Editing an antibody against a bacterial immunity protein

The target is Immunity protein 22 of a polymorphic toxin system from Bacillales, possibly a single domain of it: MAIYYFLFEAIPHEDNPERKEYSGAFVNCWVNSSDVNFALKSATSYVNDQGWEIIDVDEQNIVNRERYEEDDELEESLDCFDQAVNLGISAIFYTWPYDD

The starting antibody Fv, numbered sequentially along each chain, is: VH: QVQLQQSDAELVKPGASVKISCKASGYLFDISAMHWVKQKPEQGLEWIGYISLRFLEAKYNEKFKGKATLTADKSSSTAYMQLNSLTSEDSAVYFCKMGDLSYWGQGTTLTVSS VL: DIVMTQSQKFMSTSLGNRVSVTCKASQNIDRFLAWFQQKPGQSPKTLIYSASIRNSGVPDRFTGSGSGTDFTLTINNVQSEDLAEYFCQQFYSSTRTFGGGTKLEIK

A model of the two together, with the target as the first chain:
Amino acid sequence: MAIYYFLFEAIPHEDNPERKEYSGAFVNCWVNSSDVNFALKSATSYVNDQGWEIIDVDEQNIVNRERYEEDDELEESLDCFDQAVNLGISAIFYTWPYDD
Amino acid sequence: QVQLQQSDAELVKPGASVKISCKASGYLFDISAMHWVKQKPEQGLEWIGYISLRFLEAKYNEKFKGKATLTADKSSSTAYMQLNSLTSEDSAVYFCKMGDLSYWGQGTTLTVSS
Amino acid sequence: DIVMTQSQKFMSTSLGNRVSVTCKASQNIDRFLAWFQQKPGQSPKTLIYSASIRNSGVPDRFTGSGSGTDFTLTINNVQSEDLAEYFCQQFYSSTRTFGGGTKLEIK
């Protein structure tokens, strides 16, 4: 078992209320899994269940806790890493508005 | 609207090194990763790798390990690709590409010639 | 590596016709495929992401379809500005790979 990290780009589904305000998101996703293909499938399903369609996979890697421990800017990510260890999956969405 | 501006074309001799830059401009919130792509005439496109702007860590296509080195300066929103030990096989157009809703750089032509 | 095959290197058509560009993956890549357009002397532009979702500003005469291993970009009512090379890219694996491209000519 390892913790897989994905950075996705996603857009809201047509019926997602967030569509009125946001045109896209970067989604950071941590998955506890035995292999990368199962991890990607789990992450994709998780993000889709939140009403977002993945349109790109910008990063994918195996990560360890040590990466996050010495950087105060990564405290939220460390919490999500620990959540994935304990509960199997976690994500952070960073949304942006439509271009004017 | 994101724009990616790459450094100018290079003409270099075999054995030299070159460093190509790619500056992102416009409103860029939560920049994710900068990818690099090689395009040779008649041979298509090859993915070189990416650099995470958040972690400043690169991941490479195995084919380009030792040839390419990817770095970035987050404060100036500029990514760099250094190519080492240049040969004629490195002559190509190199593109940067940021996450990909539509944003490719204009390309940097590298010519390795005597 | 996942091999992306575009079996047609060149296609020729007339204005107003429909053309289909195909792309085949060597393994199941779900819907993790994008289509790009590259006009002569220009950088590529993304037309379609996630196999079937048009990028902003792309005319609706461009449609993408397929999942798994077989993917198609269809251009309806071909216009003169569609003179370009079209290629697919998979983003299922961390090592990204591209199709060999299909050059579209307008008679």

All structures and effects on binding here are computed predictions, not measurements.

Is heavy-chain F55Y predicted to damage binding to the target? It is; binding suffers badly relative to the baseline, the best design so far, which here is the starting one. F55, in CDR-H2, nestles against target Y5, R67, Y68 and L74. Tyrosine adds only a hydroxyl, yet the mutant cannot be placed reliably on the target. This largely nonpolar site may lack room or a partner for that group.

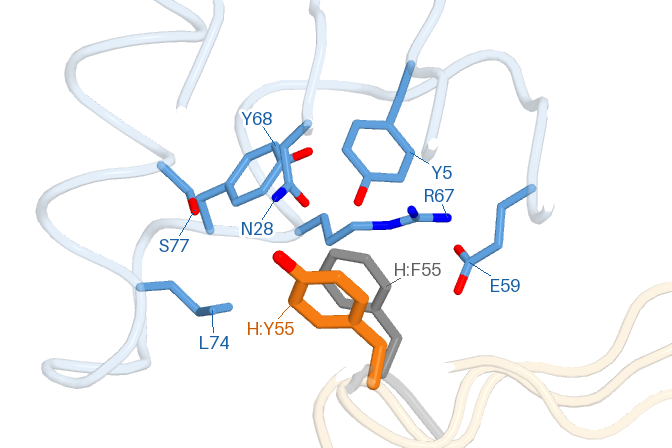
Heavy-chain F55Y overlaid on the baseline pose near target Y5, R67, Y68 and L74, with the old side chain gray, the new one orange and target residues blue. Only one of the repeated predictions is pictured each time, with dashes for its possible hydrogen bonds; the description keeps to bonds found in a majority of the models.

What is the expected affinity change for the heavy-chain F55H mutant? A large decrease, with no dependable pose. Histidine keeps a flat ring but is smaller and more polar. Together with the tyrosine result, this suggests that the site needs a hydrophobic ring, not just an aromatic one.

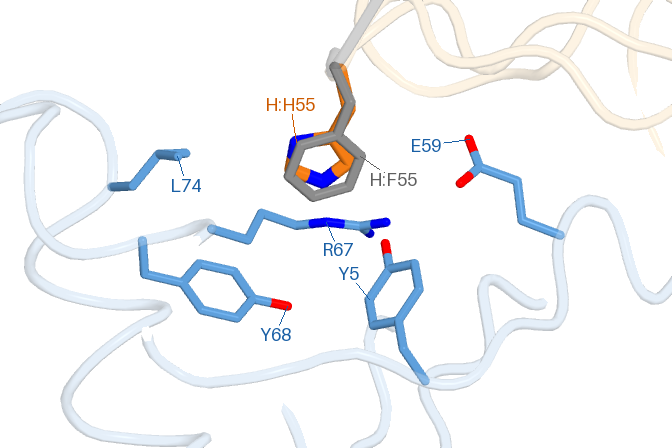
Heavy-chain F55H overlaid on the baseline pose near target Y5, R67, Y68 and L74.

Does heavy-chain D100N strengthen the binder's modelled hold on the target? No, it gets much weaker, and the pose becomes uncertain. D100, in CDR-H3, hydrogen-bonds to target E9 through its backbone. Asparagine could do the same, so the contacts do not explain the loss.

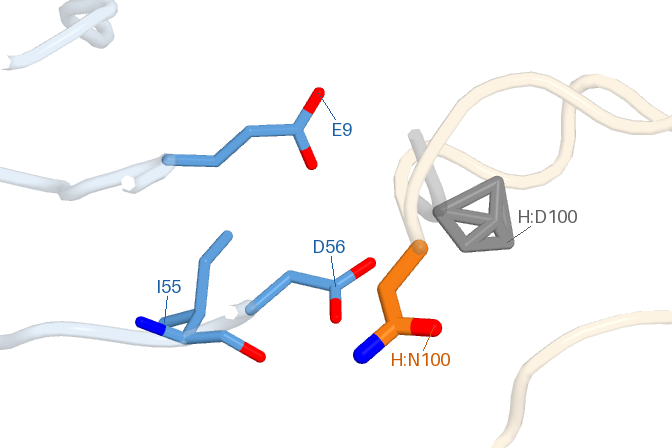
Heavy-chain D100N overlaid on the baseline pose near target E9, I55 and D56.

Is light-chain F32R likely to strengthen binding? No, it is predicted to weaken it sharply. F32, in CDR-L1, rests on L40 in a target helix, whereas the mutant finds no convincing placement. A charged arginine is probably a poor partner for this hydrophobic surface.

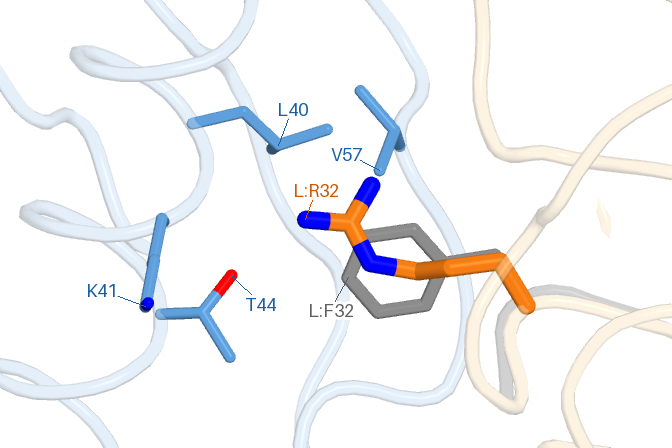
Light-chain F32R overlaid on the baseline pose near target L40, K41, T44 and V57.

Does heavy-chain S52Y harm predicted binding? It does, severely, leaving no reliable pose. The small S52 side chain in CDR-H2 hydrogen-bonds to target E59. Tyrosine holds its hydroxyl much farther out, so it probably breaks that bond and crowds the interface.

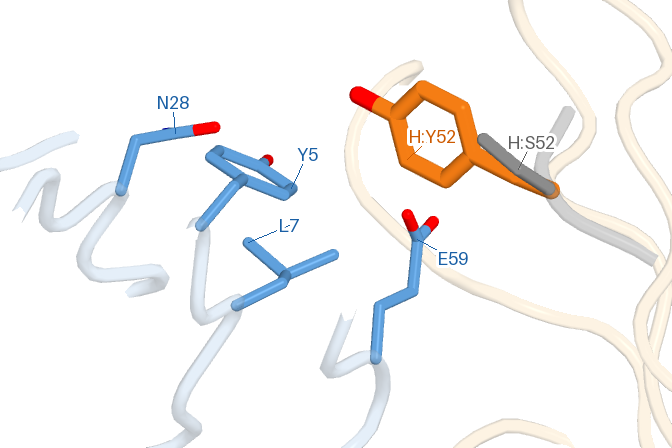
Heavy-chain S52Y overlaid on the baseline pose near target Y5, L7, N28 and E59.

How is affinity expected to change with heavy-chain D30P? Hardly at all. Neither aspartate nor proline makes a lasting target contact from this CDR-H1 position, which may be why such different residues perform alike. The baseline keeps D30.

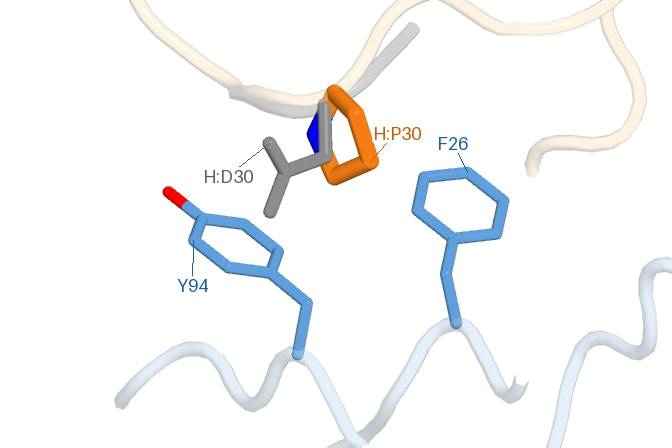
Heavy-chain D30P with target F26 and Y94.

Do heavy-chain Y50W and light-chain S50M together tighten the predicted grip? No, it loosens greatly, and no clear pose emerges. In the baseline, heavy-chain Y50 lies against target E59, while light-chain S50 hydrogen-bonds to the backbone of target I54 and touches I55. Both replacements are bulkier, and methionine lacks serine's hydroxyl. Either could be responsible.

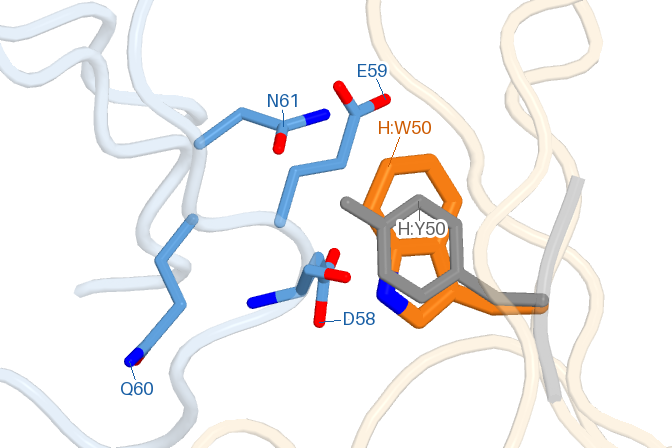
Heavy-chain Y50W overlaid on the baseline pose near target D58, E59, Q60 and N61.

Are heavy-chain E57Q and L101I, with light-chain Y49D, likely to improve binding? No, the prediction is weaker binding and an uncertain pose. Heavy-chain E57 forms a salt bridge with target R67, which neutral glutamine cannot. Heavy-chain L101 and light-chain framework residue Y49 both cover target I55, so the other edits reshape one hydrophobic contact and replace another with a charge. Their separate effects are unknown.

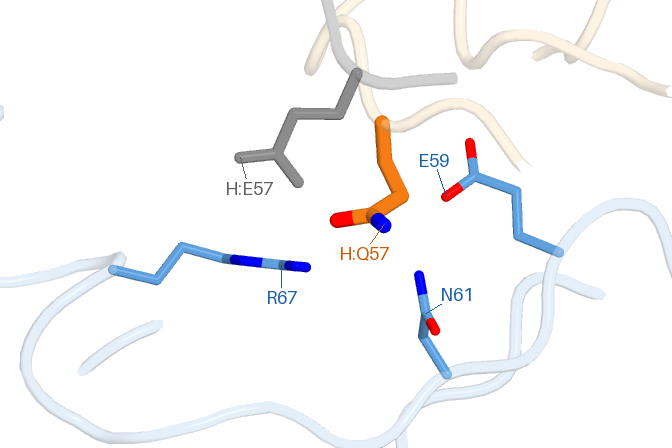
Heavy-chain E57Q overlaid on the baseline pose near target E59, N61 and R67.

Is binding predicted to suffer from heavy-chain D30Y and A33Y plus light-chain F91Y? It is, heavily, and the mutant has no settled placement. Heavy-chain D30 has no steady partner, but A33 sits against target E59, where a large ring may not fit. Light-chain F91, in CDR-L3, lies along target I55, D56 and V57, where an extra hydroxyl could also intrude. No single edit can be blamed.

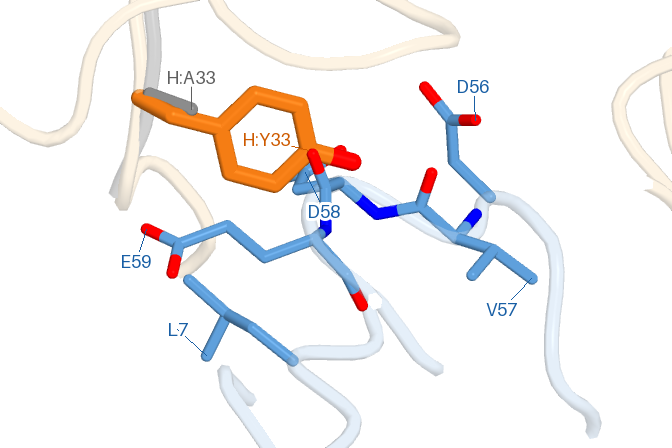
Heavy-chain A33Y overlaid on the baseline pose near target L7, D56, V57, D58 and E59.

What affinity change is expected from heavy-chain S32T with light-chain R96I? A steep drop, without a trustworthy pose. Heavy-chain S32 touches target F26, and threonine adds a methyl group there. Light-chain R96, in CDR-L3, forms a salt bridge with target D56 and hydrogen-bonds to the V57 backbone. Isoleucine's side chain can do neither, making it the likelier cause, though the pair cannot prove that.

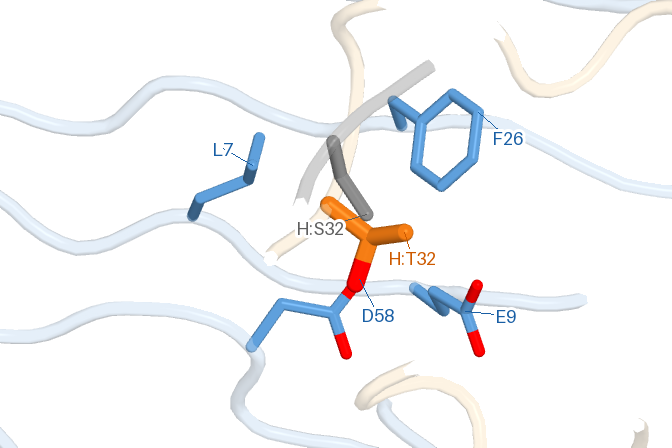
Heavy-chain S32T overlaid on the baseline pose near target L7, E9, F26 and D58.

Does light-chain R96G strengthen the modelled hold? No, binding gets far weaker, and the pose is again unresolved. Glycine removes the side chain that reaches target D56 and V57 and makes the loop more flexible. This single edit supports the idea that arginine anchors the binder to the acidic target strand.

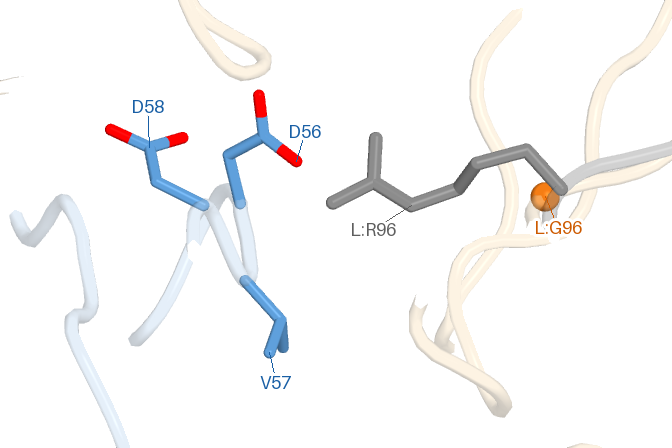
Light-chain R96G overlaid on the baseline pose near target D56, V57 and D58.

Are light-chain R31H and F32L likely to strengthen binding? No, a large loss is predicted, with no firm placement. R31, in CDR-L1, forms a salt bridge with target E53 that the shorter, mostly neutral histidine is unlikely to keep. Leucine preserves the hydrophobic character of F32, which touches target L40, but changes its shape. This mutant does not separate the two effects.

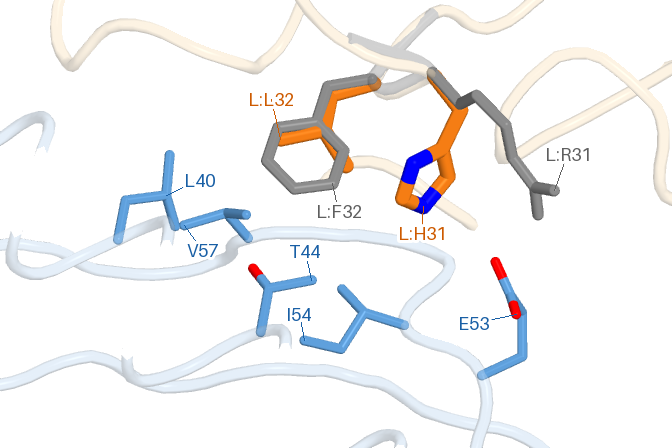
Light-chain R31H and F32L overlaid on the baseline pose near target L40, T44, E53, I54 and V57.

Do heavy-chain S32G and F55D, with light-chain Y49S, damage predicted binding? They do, greatly, and no credible pose remains. The edits remove the side chain touching target F26, put a charge into the site around target Y5, Y68 and L74, and take a ring off target I55. The earlier heavy-chain F55 mutants make F55D a suspect, but all three may contribute.

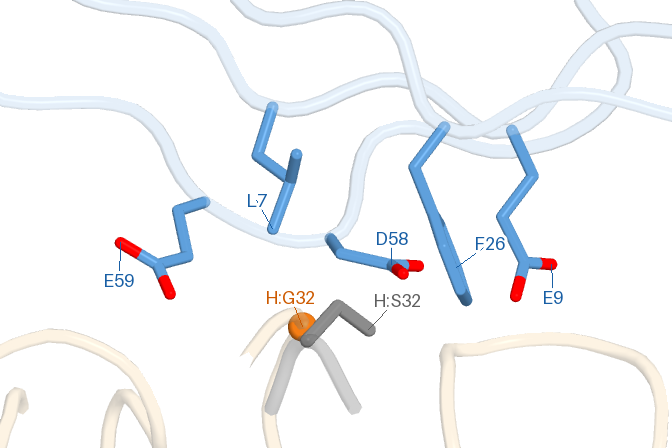
Heavy-chain S32G overlaid on the baseline pose near target L7, E9, F26, D58 and E59.

What is the expected affinity change for the light-chain F91L mutant? An increase. Phenylalanine presses on target I55, D56 and V57, whereas leucine only grazes them. Elsewhere, heavy-chain E57 gains packing against target R67, and light-chain I53 loses its contact with target E53. A smaller hydrophobic side chain may let the binder settle more comfortably, although the contacts alone do not explain the gain. This mutant becomes the baseline.

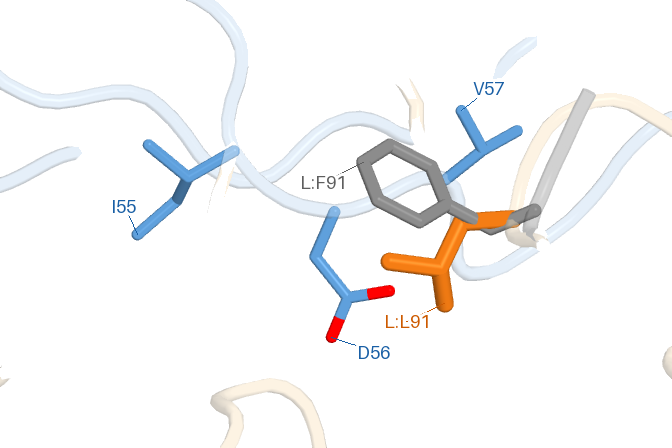
Light-chain F91L with target I55, D56 and V57.

Does light-chain R96K strengthen the predicted hold on the target? No, binding gets weaker. In the current baseline, R96 hydrogen-bonds to the backbone of target V57. The mutant adopts a different pose, with lysine forming a salt bridge to target D49. Positive charge alone seems insufficient: arginine's reach and broad hydrogen-bonding tip probably matter too. R96 stays.

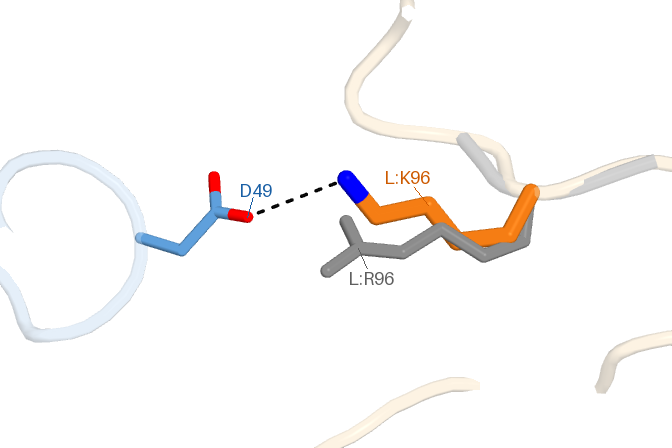
Light-chain R96K with target D49, the earlier binder overlaid on the mutant's pose.

Are heavy-chain A33S, R54S and D100L likely to strengthen binding? Yes, a gain is predicted. S33 keeps alanine's contact with target E59 and adds a hydrogen bond to D58. In CDR-H2, R54 packs against and hydrogen-bonds to target Y94 in this baseline, while S54 merely brushes target L74. L100 retains the backbone bond to target E9, removes a negative charge beside it, and adds packing on target I55 and D56. Heavy-chain L28 and L101 also gain contact with target W96 and I55, respectively.

D100L is a plausible contributor, but no mutant tests it alone. Since D100N fared poorly on the starting design, any benefit probably involves leucine's packing and not just the lost charge. All three edits enter the baseline.

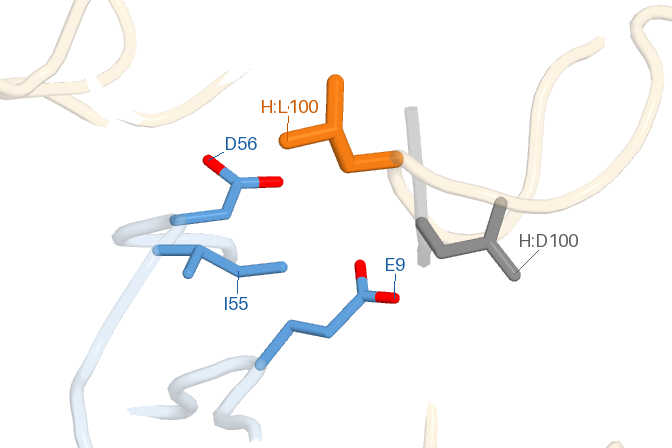
Heavy-chain D100L with target E9, I55 and D56.

Is light-chain F32L predicted to damage binding? It isn't; binding improves, and the edit is kept. In this baseline F32 lies against target I54 and I55, and leucine touches the same pair. It may fit them better, though no new contact accounts for the gain. The earlier loss with light-chain R31H and F32L may therefore reflect R31H, or the different baseline.

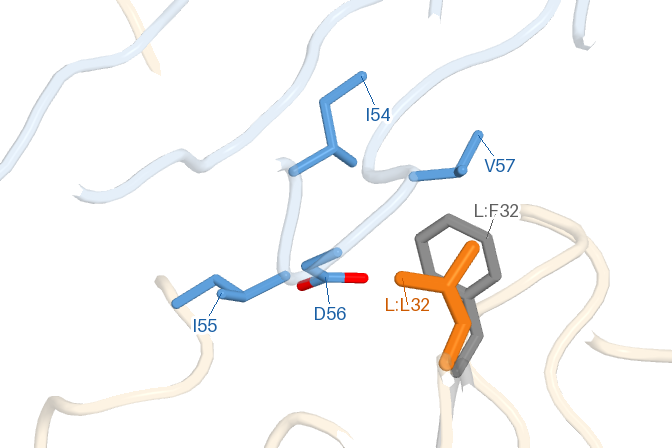
Light-chain F32L with target I54, I55, D56 and V57.

What affinity change is expected from heavy-chain S33A and S54Q? An increase, and both edits are kept. Restoring alanine gives up the hydrogen bond to target D58 but preserves contact with E59. S54 has no steady partner in the baseline, whereas the longer glutamine hydrogen-bonds to target S77. That bond may drive the gain, but neither edit is tested separately.

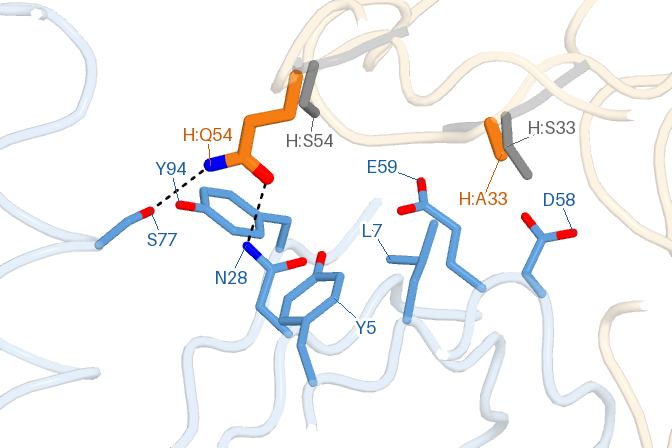
Heavy-chain S33A and S54Q with target Y5, L7, N28, D58, E59, S77 and Y94.

This last mutant is the best overall, with a confidently modelled interface and far better predicted binding than the start. It carries heavy-chain R54Q and D100L and light-chain F32L and F91L: VH: QVQLQQSDAELVKPGASVKISCKASGYLFDISAMHWVKQKPEQGLEWIGYISLQFLEAKYNEKFKGKATLTADKSSSTAYMQLNSLTSEDSAVYFCKMGLLSYWGQGTTLTVSS VL: DIVMTQSQKFMSTSLGNRVSVTCKASQNIDRLLAWFQQKPGQSPKTLIYSASIRNSGVPDRFTGSGSGTDFTLTINNVQSEDLAEYFCQQLYSSTRTFGGGTKLEIK

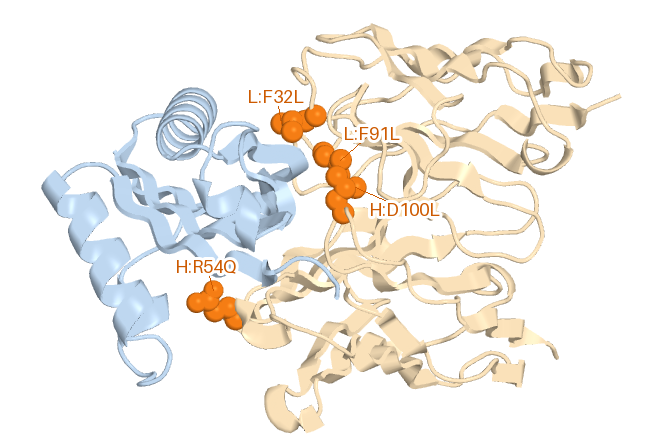
The final complex, with the target pale blue, the binder pale orange and side chains that differ from the start as orange spheres.

The predictions favor a binder that meets both the hydrophobic and the acidic parts of the target strand from E53 to N61. Leucines at light-chain 32 and 91 and heavy-chain 100 and 101, along with light-chain Y49, cover the stretch from target I54 to D56. Light-chain R96 pairs with target D56 and D58 and bonds to the V57 backbone, while small heavy-chain A33 and S52 meet target E59.

Beside that strand, the models favor phenylalanine at heavy-chain 55 against target Y5, R67, Y68 and L74. The best design also pairs heavy-chain E57 with target R67, reaches target S77 with heavy-chain Q54, and lays heavy-chain L28 and I31 on target F26 and Y94, though these contacts are not tested individually.

The predictions argue against polar replacements for heavy-chain F55, a bulky ring at heavy-chain 52, asparagine at heavy-chain 100, arginine at light-chain 32, and giving up light-chain R96, even for lysine.